# Substitutions in a nanobody against a YdhG-like protein

The target is a YdhG-like domain-containing protein from Bacteroidota.

Target sequence: MNSLDNITMRSVDEYIESLPDERKKICEIARELILTNVPGIEEKLSFKIPFYHYFGMFMYLNNTKEGVDVAFCRGKDLLEEFPQLNIKKRAAIATITIQTKNDIAKLNLRELIVAAAAWNEEAKRLKIPMIKSSRSNQ

Starting nanobody, numbered sequentially along its chain: QVQLVESGGGLVQPRGSLRLSCAASGFAFNLFRMSWYRQAPGKEREMVSTISSFLGTINYSDSVKGRFTISRDNAKNTVYLHMNSLKPEDTAVYYCNAGPASDFPWGQGTQVTVSS

Computed backbone of the complex, before any changes:
Amino acid sequence: MNSLDNITMRSVDEYIESLPDERKKICEIARELILTNVPGIEEKLSFKIPFYHYFGMFMYLNNTKEGVDVAFCRGKDLLEEFPQLNIKKRAAIATITIQTKNDIAKLNLRELIVAAAAWNEEAKRLKIPMIKSSRSNQ
Amino acid sequence: QVQLVESGGGLVQPRGSLRLSCAASGFAFNLFRMSWYRQAPGKEREMVSTISSFLGTINYSDSVKGRFTISRDNAKNTVYLHMNSLKPEDTAVYYCNAGPASDFPWGQGTQVTVSS
Repeated sequence: MNSLDNITMRSVDEYIESLPDERKKICEIARELILTNVPGIEEKLSFKIPFYHYFGMFMYLNNTKEGVDVAFCRGKDLLEEFPQLNIKKRAAIATITIQTKNDIAKLNLRELIVAAAAWNEEAKRLKIPMIKSSRSNQ
Repeated sequence: QVQLVESGGGLVQPRGSLRLSCAASGFAFNLFRMSWYRQAPGKEREMVSTISSFLGTINYSDSVKGRFTISRDNAKNTVYLHMNSLKPEDTAVYYCNAGPASDFPWGQGTQVTVSS
């Protein structure tokens, strides 16, 4: 029977264990920062990657050709304050792409995670949508 | 419920000074960029100044740069606009607002009138 790594991944643990060593270390560090600094967060494997819910869609981790994307689902609202975020051509999601674990210390990732969690909670309480569904002539 | 209450306006002579205040409630003030806008009769509302939440980054319109100073006090949920060297063209109703990504209602504003 073929390896589960070639057919399906059923958990965040399995996803992370399937990665090359450097990418695995990056995901383990990011995951630990998320779980430690955001009490009550929900972690699931969704869309074949680790997804995090905290007052709605919050973060995900995605191994790519360029590195591990650490994504913030309301990242557009954080761009001015956290210039390390890159929104590219997305409507709301902004990412940091991490190539080595040593790069993490330079990114203030813990501070960014804490700020993003506080924002998700407040935005949910105030019913601020992640993406404006219509434009007004304000 | 969200409230933004502007105060401190009045009648002042040219080259005079005023300090405007905006008291905020109903939201986590420290997470929001705060802005001052103004609207003169017959004109569109225009940005005057902004101050960001996390880094404290400040921006001014060209028309007020060097004369106005924005500041915030997160402990008091208040943003200020110190206006110096006032000119008749500064006459307007001044409003504060919160962003980004918010659709908060405008307050009533505070009238600033600079006499000729």

Every structure and outcome here reflects a prediction of the interface, not a laboratory measurement.

## F27Y/D103S

The computed result for F27Y/D103S is weaker binding than the starting design, which remains the parent sequence. Binder F27, in CDR1, only grazes target E122 and L126, while binder D103, in CDR3, hydrogen-bonds to target Q138. The variant has no reliable pose, and neither substitution can be singled out.

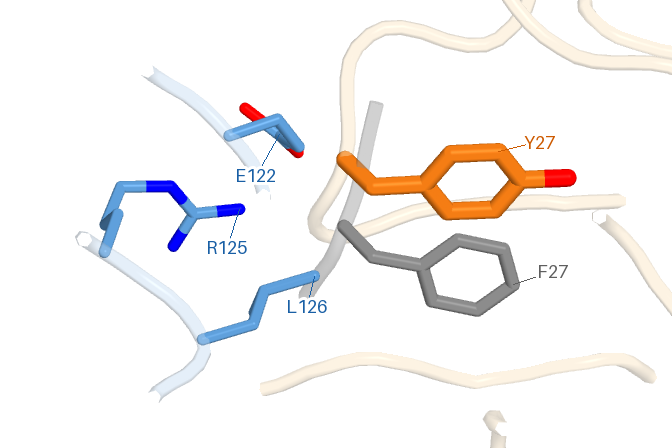
F27Y near target E122, R125 and L126, with the old side chain gray, the new one orange and target residues blue. These views use one predicted model apiece and draw its polar contacts as dashes; some don't hold up in repeat predictions, and the text doesn't count them.

## F32N

The F32N variant is expected to bind more weakly than the parent sequence. Binder F32, in CDR1, rests against target W119 and E122. Small, polar asparagine probably cannot replace that broad ring surface, and no convincing complex emerges.

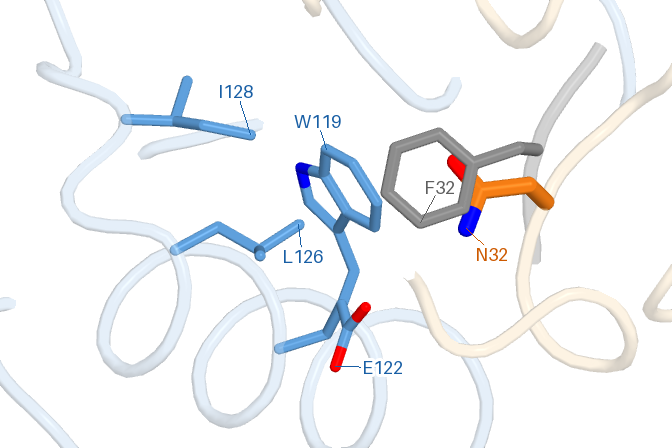
F32N beside target W119, E122, L126 and I128.

## F29Y/D103F

Following F29Y/D103F, the complex is predicted to be less stable, and its geometry is uncertain. Binder F29, in CDR1, has no consistent target contact, while phenylalanine at binder position 103 cannot keep aspartate's hydrogen bond to target Q138. That bond may matter, but both replacements of D103 come with a second substitution.

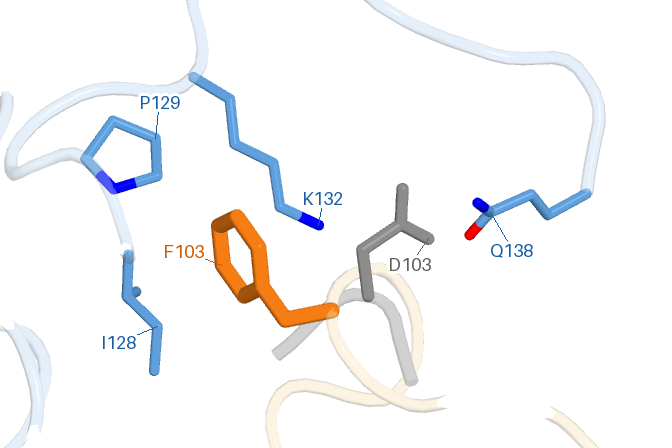
D103F overlaid on the parent pose, near target I128, P129, K132 and Q138.

## P100V/A101D

P100V/A101D weakens predicted affinity. In CDR3, binder P100 lies against target D77, and binder A101 brushes target K76, D77, W119 and I128. Losing proline may loosen the loop, and the new aspartate may repel target D77, but there is no dependable pose to distinguish these ideas.

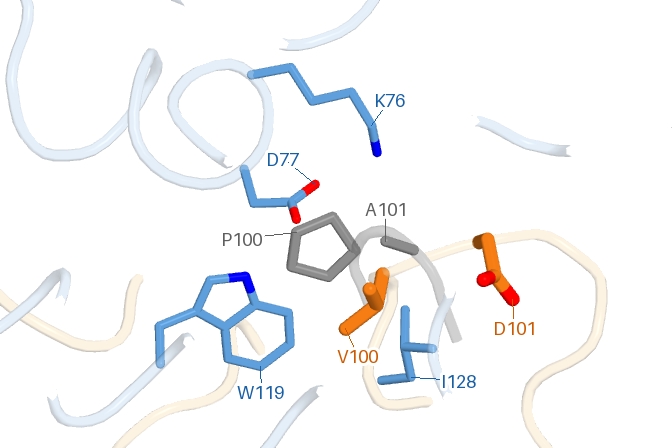
P100V/A101D with target K76, D77, W119 and I128.

## P100A

Against the parent sequence, P100A is predicted to make a poorer binder. Proline's fit against target D77 gives way to an unresolved interface. This single substitution suggests that the ring itself matters, perhaps because it restricts the CDR3 backbone.

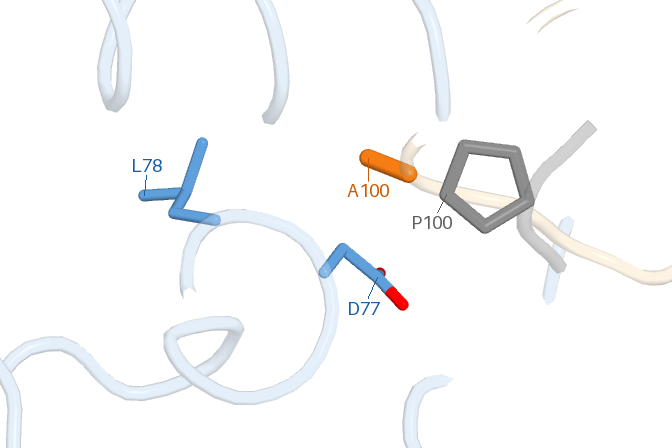
P100A beside target D77 and L78.

## L31R/R33F

After L31R/R33F, the binder is expected to bind more loosely. In CDR1, binder L31 packs against target A118 and E122, and binder R33 forms a salt bridge with target E80. The pair puts a charge at a packing position and removes one from a salt bridge, and either could explain why no clear pose emerges. The starting design is still the parent sequence.

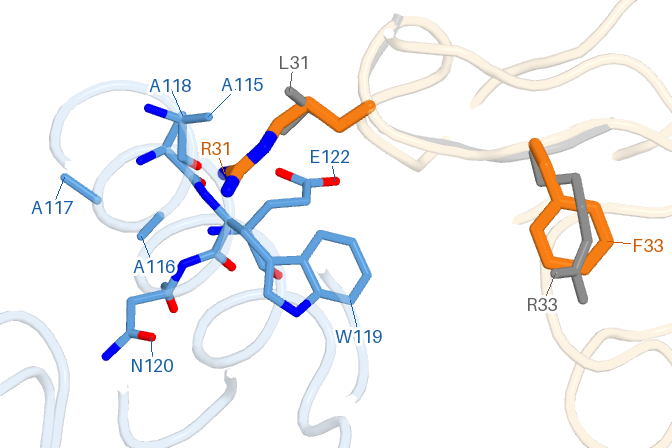
L31R/R33F overlaid on the parent pose, with target residues including A115, A118, W119 and E122.

## L55R

For L55R, the computation gives tighter binding. Binder L55, in CDR2, only skims target E81. Arginine hydrogen-bonds to the backbone of target E81, lies against target F82 and forms a salt bridge with target E111. Its long chain and positive tip appear to suit a patch where acidic residues flank an aromatic ring. L55R is carried into the parent sequence.

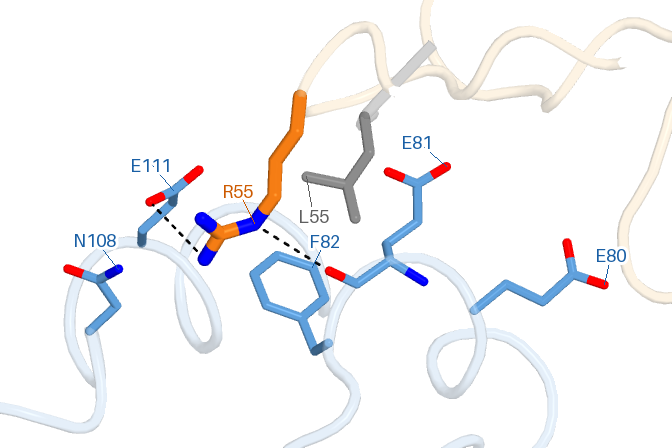
L55R among target E80, E81, F82, N108 and E111.

## R55L/P100V

The R55L/P100V variant is expected to bind far more weakly than the new parent sequence. It gives up the arginine that reaches target E81, F82 and E111, along with the proline against target D77, and cannot be placed reliably. The earlier single substitutions suggest that both losses contribute.

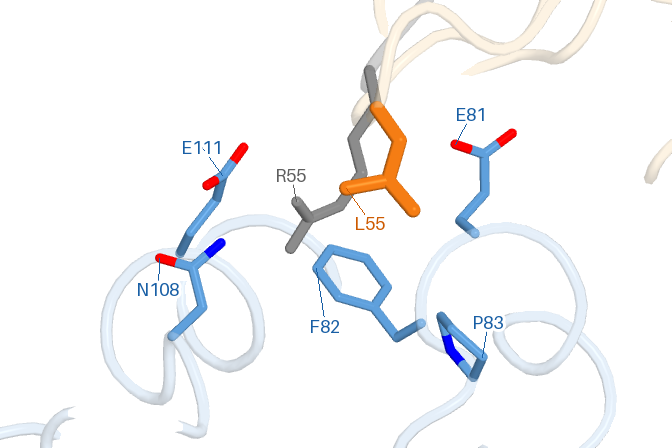
R55L near target E81, F82, P83, N108 and E111.

## F32L/F54Y

Following F32L/F54Y, the modelled complex is much less stable. In the parent sequence, binder F32 contacts target W119, E122 and L126. Binder F54, in CDR2, packs against target E81 and A115, and its backbone hydrogen-bonds to that glutamate. Losing the ring at position 32 is a plausible cause, but the new contacts are uncertain and the two effects cannot be separated.

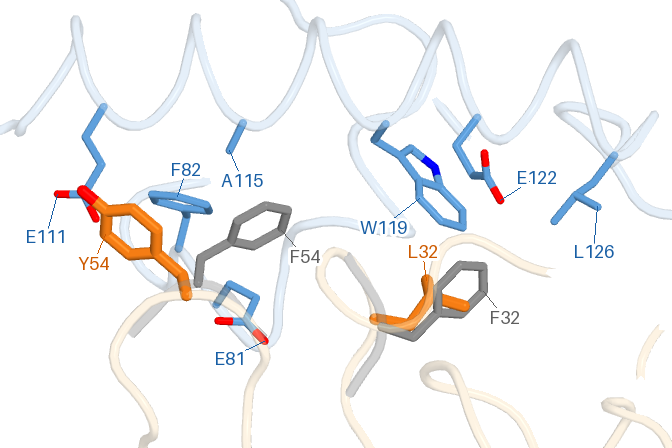
F32L/F54Y overlaid on the parent pose, with target residues including E81, A115, W119 and E122.

## R33N

R33N sharply weakens predicted affinity. Asparagine is neutral and shorter than arginine, so it cannot keep the salt bridge to target E80. The binder finds no settled position, suggesting that this charge pair helps anchor it.

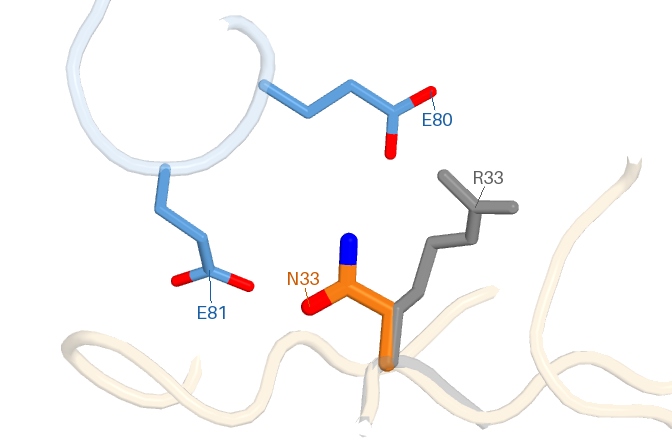
R33N overlaid on the parent pose, near target E80 and E81.

## G26Y

Relative to the parent sequence, G26Y is predicted to give a far poorer binder. The backbone of binder G26, in CDR1, hydrogen-bonds to target R125, whereas the variant has no trustworthy pose. Glycine allows backbone angles that other residues resist, so tyrosine may distort the loop.

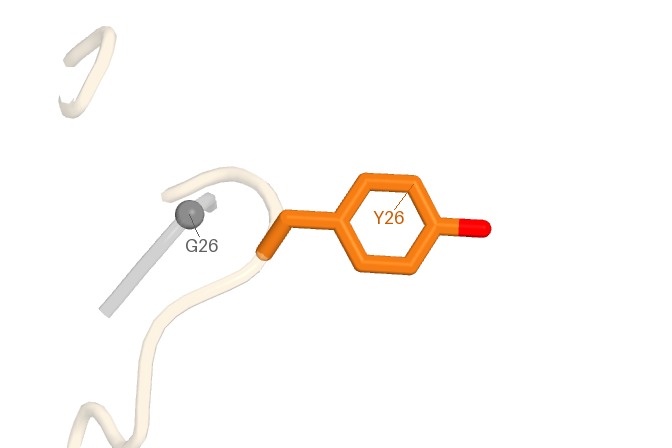
G26Y overlaid on the parent pose, with no target residue close enough to draw.

## P100V

After P100V alone, the binder is expected to hold on much more loosely. Proline's contact with target D77 has no well-defined counterpart in the variant. Valine, like alanine, is nonpolar but does not close onto the backbone, which again points to a need for proline's shape or rigidity.

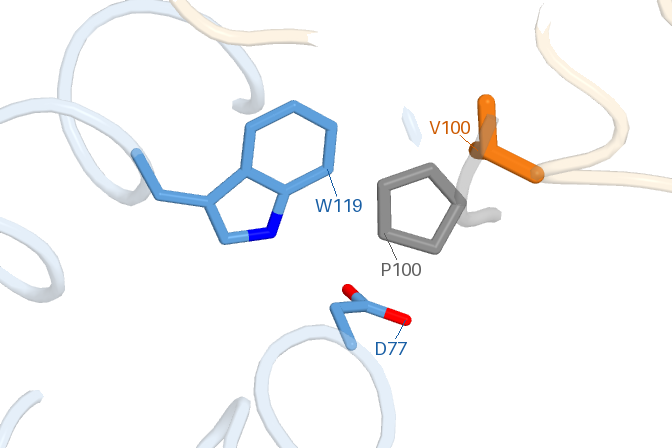
P100V overlaid on the parent pose, near target D77 and W119.

## R33A

Computed binding for R33A is far weaker. Alanine offers target E80 no charged partner, and the binder's placement becomes doubtful. A polar and a nonpolar replacement both fare badly, so arginine's charge and reach are probably what count.

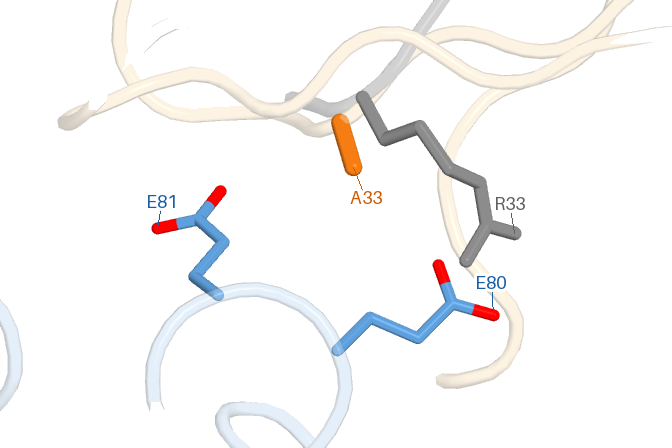
R33A beside target E80 and E81.

## L31R

The L31R variant is predicted to bind much more weakly than the parent sequence. Leucine sits against target A118 and E122, and although arginine might seem a natural partner for that glutamate, no credible pose results. This helical surface apparently prefers compact nonpolar packing.

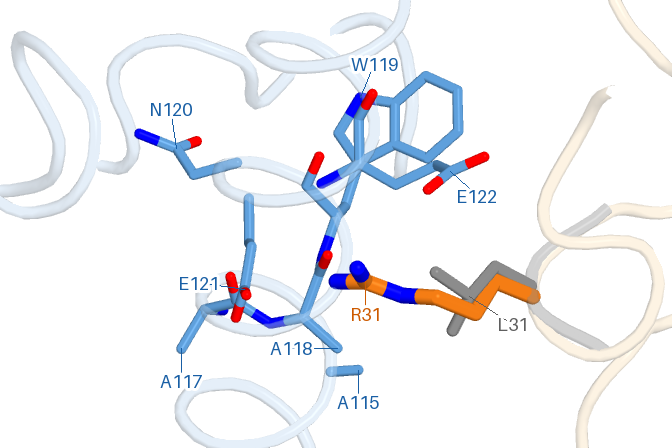
L31R overlaid on the parent pose, with target residues including A118, W119, E121 and E122.

## A28K/F32L

Following A28K/F32L, the complex is predicted to be less stable. Binder A28, in CDR1, has packing and a backbone hydrogen bond with target E122, whereas lysine merely grazes target E121. Binder L32 only brushes target A118, W119 and E122, in place of phenylalanine's fuller packing.

The pose also shifts. Binder L31 leaves target E122, binder S52 trades its hydrogen bond to target E81 for packing, and binder F54 moves its packing from target E81 to E111 and V114. Either substitution could drive this, and the parent sequence still carries only L55R.

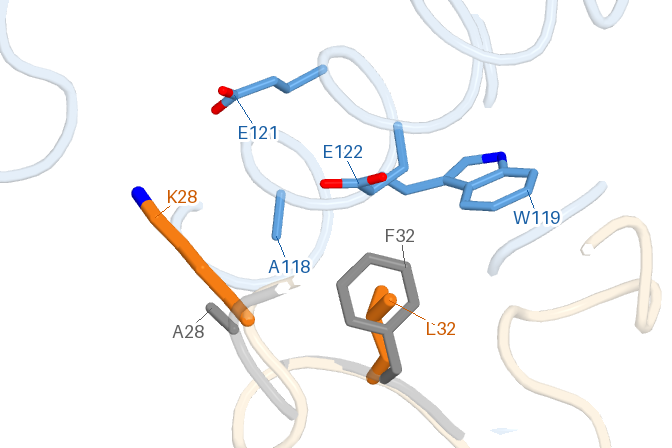
A28K/F32L near target A118, W119, E121 and E122, with the old binder overlaid on the new pose.

## F32Y

F32Y improves predicted affinity. Tyrosine keeps the ring against target W119 and E122 and adds a hydrogen bond to the latter, though packing with target L126 is lost. Elsewhere, binder A101 settles against target W119, binder G26 loses its bond to target R125, and binder A28 loses its packing with target E122. Unlike asparagine or leucine, tyrosine preserves the aromatic surface, and its added hydroxyl plausibly explains the gain. F32Y joins L55R in the parent sequence.

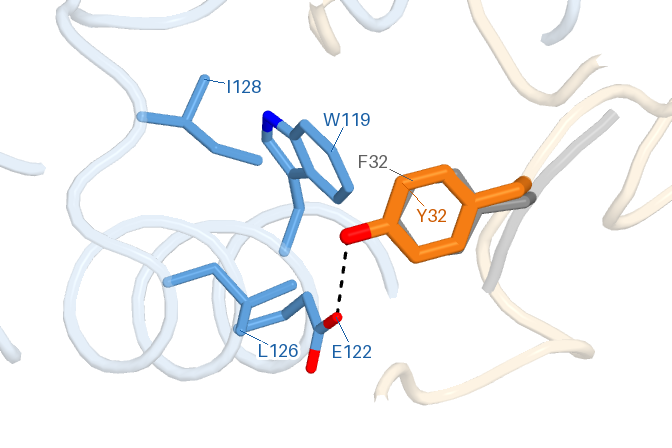
F32Y beside target W119, E122, L126 and I128.

## G26Y revisited

Against the updated parent sequence, G26Y is predicted to leave a much poorer binder. Binder G26 now makes only glancing contact with target R125 and L126, yet tyrosine again leaves the pose undetermined. The contacts do not explain this, though a backbone requirement for glycine would fit both results.

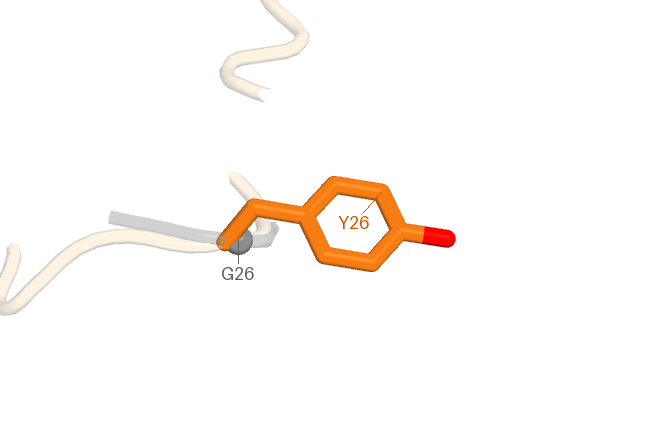
G26Y, with no target residue near enough to be shown.

## F54Y/R55Y

After F54Y/R55Y, the binder is expected to bind more tightly. Binder Y54 keeps its backbone hydrogen bond and packing with target E81, but loses the contacts that phenylalanine makes with target F82 and A115 in this parent sequence.

Binder Y55 also keeps its own backbone bond to target E81, while arginine's bond to that residue's backbone disappears. The new ring lies against target E81 and F82, and a hydrogen bond replaces the salt bridge to target E111. Aromatic packing with a polar tip may suit this patch better than a charge, but neither substitution can take the credit alone. Both are kept.

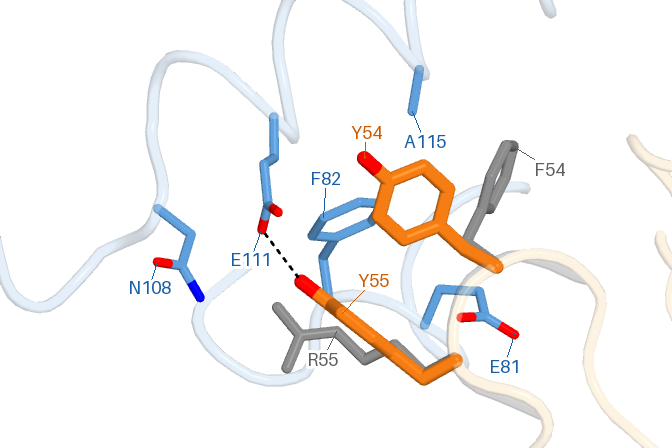
F54Y/R55Y among target E81, F82, N108, E111 and A115.

## The final design

The best design overall is F32Y/F54Y/L55Y relative to the start. It is predicted to bind far better than the starting nanobody, with moderate confidence in the modelled interface.

Final sequence: QVQLVESGGGLVQPRGSLRLSCAASGFAFNLYRMSWYRQAPGKEREMVSTISSYYGTINYSDSVKGRFTISRDNAKNTVYLHMNSLKPEDTAVYYCNAGPASDFPWGQGTQVTVSS

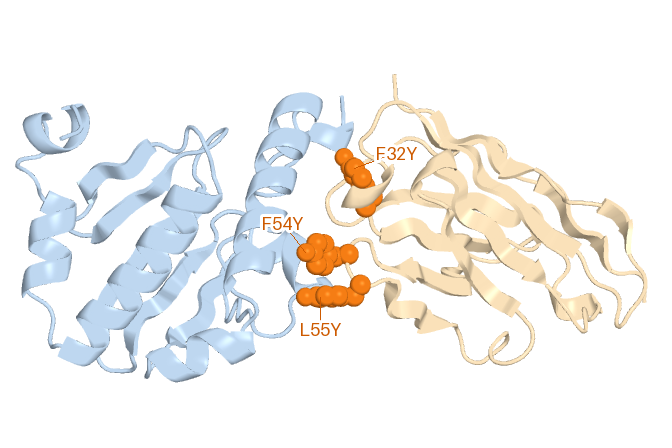
The whole final complex, with the target pale blue, the binder pale orange and the side chains of F32Y/F54Y/L55Y as orange spheres.

## What this target wants from a binder

At the target helix bearing A118, W119 and E122, the predictions favor nonpolar packing supported by hydrogen bonds. Binder L31 supplies packing, binder A28 a backbone bond, and binder Y32 both a ring and a hydroxyl.

Around target E80 and E81, they favor a long positive side chain at binder position 33 and hydrogen bonds from binder S52 and the backbone of positions 53 to 55. Binder position 55 does best with a large side chain that packs against target F82 and offers a polar group to target E111: arginine, or tyrosine alongside binder Y54.

In CDR3, the favored design keeps binder P100 against target D77 and the small binder A101 against target D77 and W119. Binder F104 contacts target L126, but its alternatives are untested.

The predictions argue against replacing binder G26 with a bulky residue, losing the rings at binder positions 32 and 100, or shortening and neutralizing binder R33. Evidence against changing binder positions 27, 28, 29, 101 and 103 comes only from paired substitutions. Finally, a nearby acidic residue is not enough reason to add positive charge: arginine in place of leucine raises predicted affinity at binder position 55 but sharply lowers it at position 31.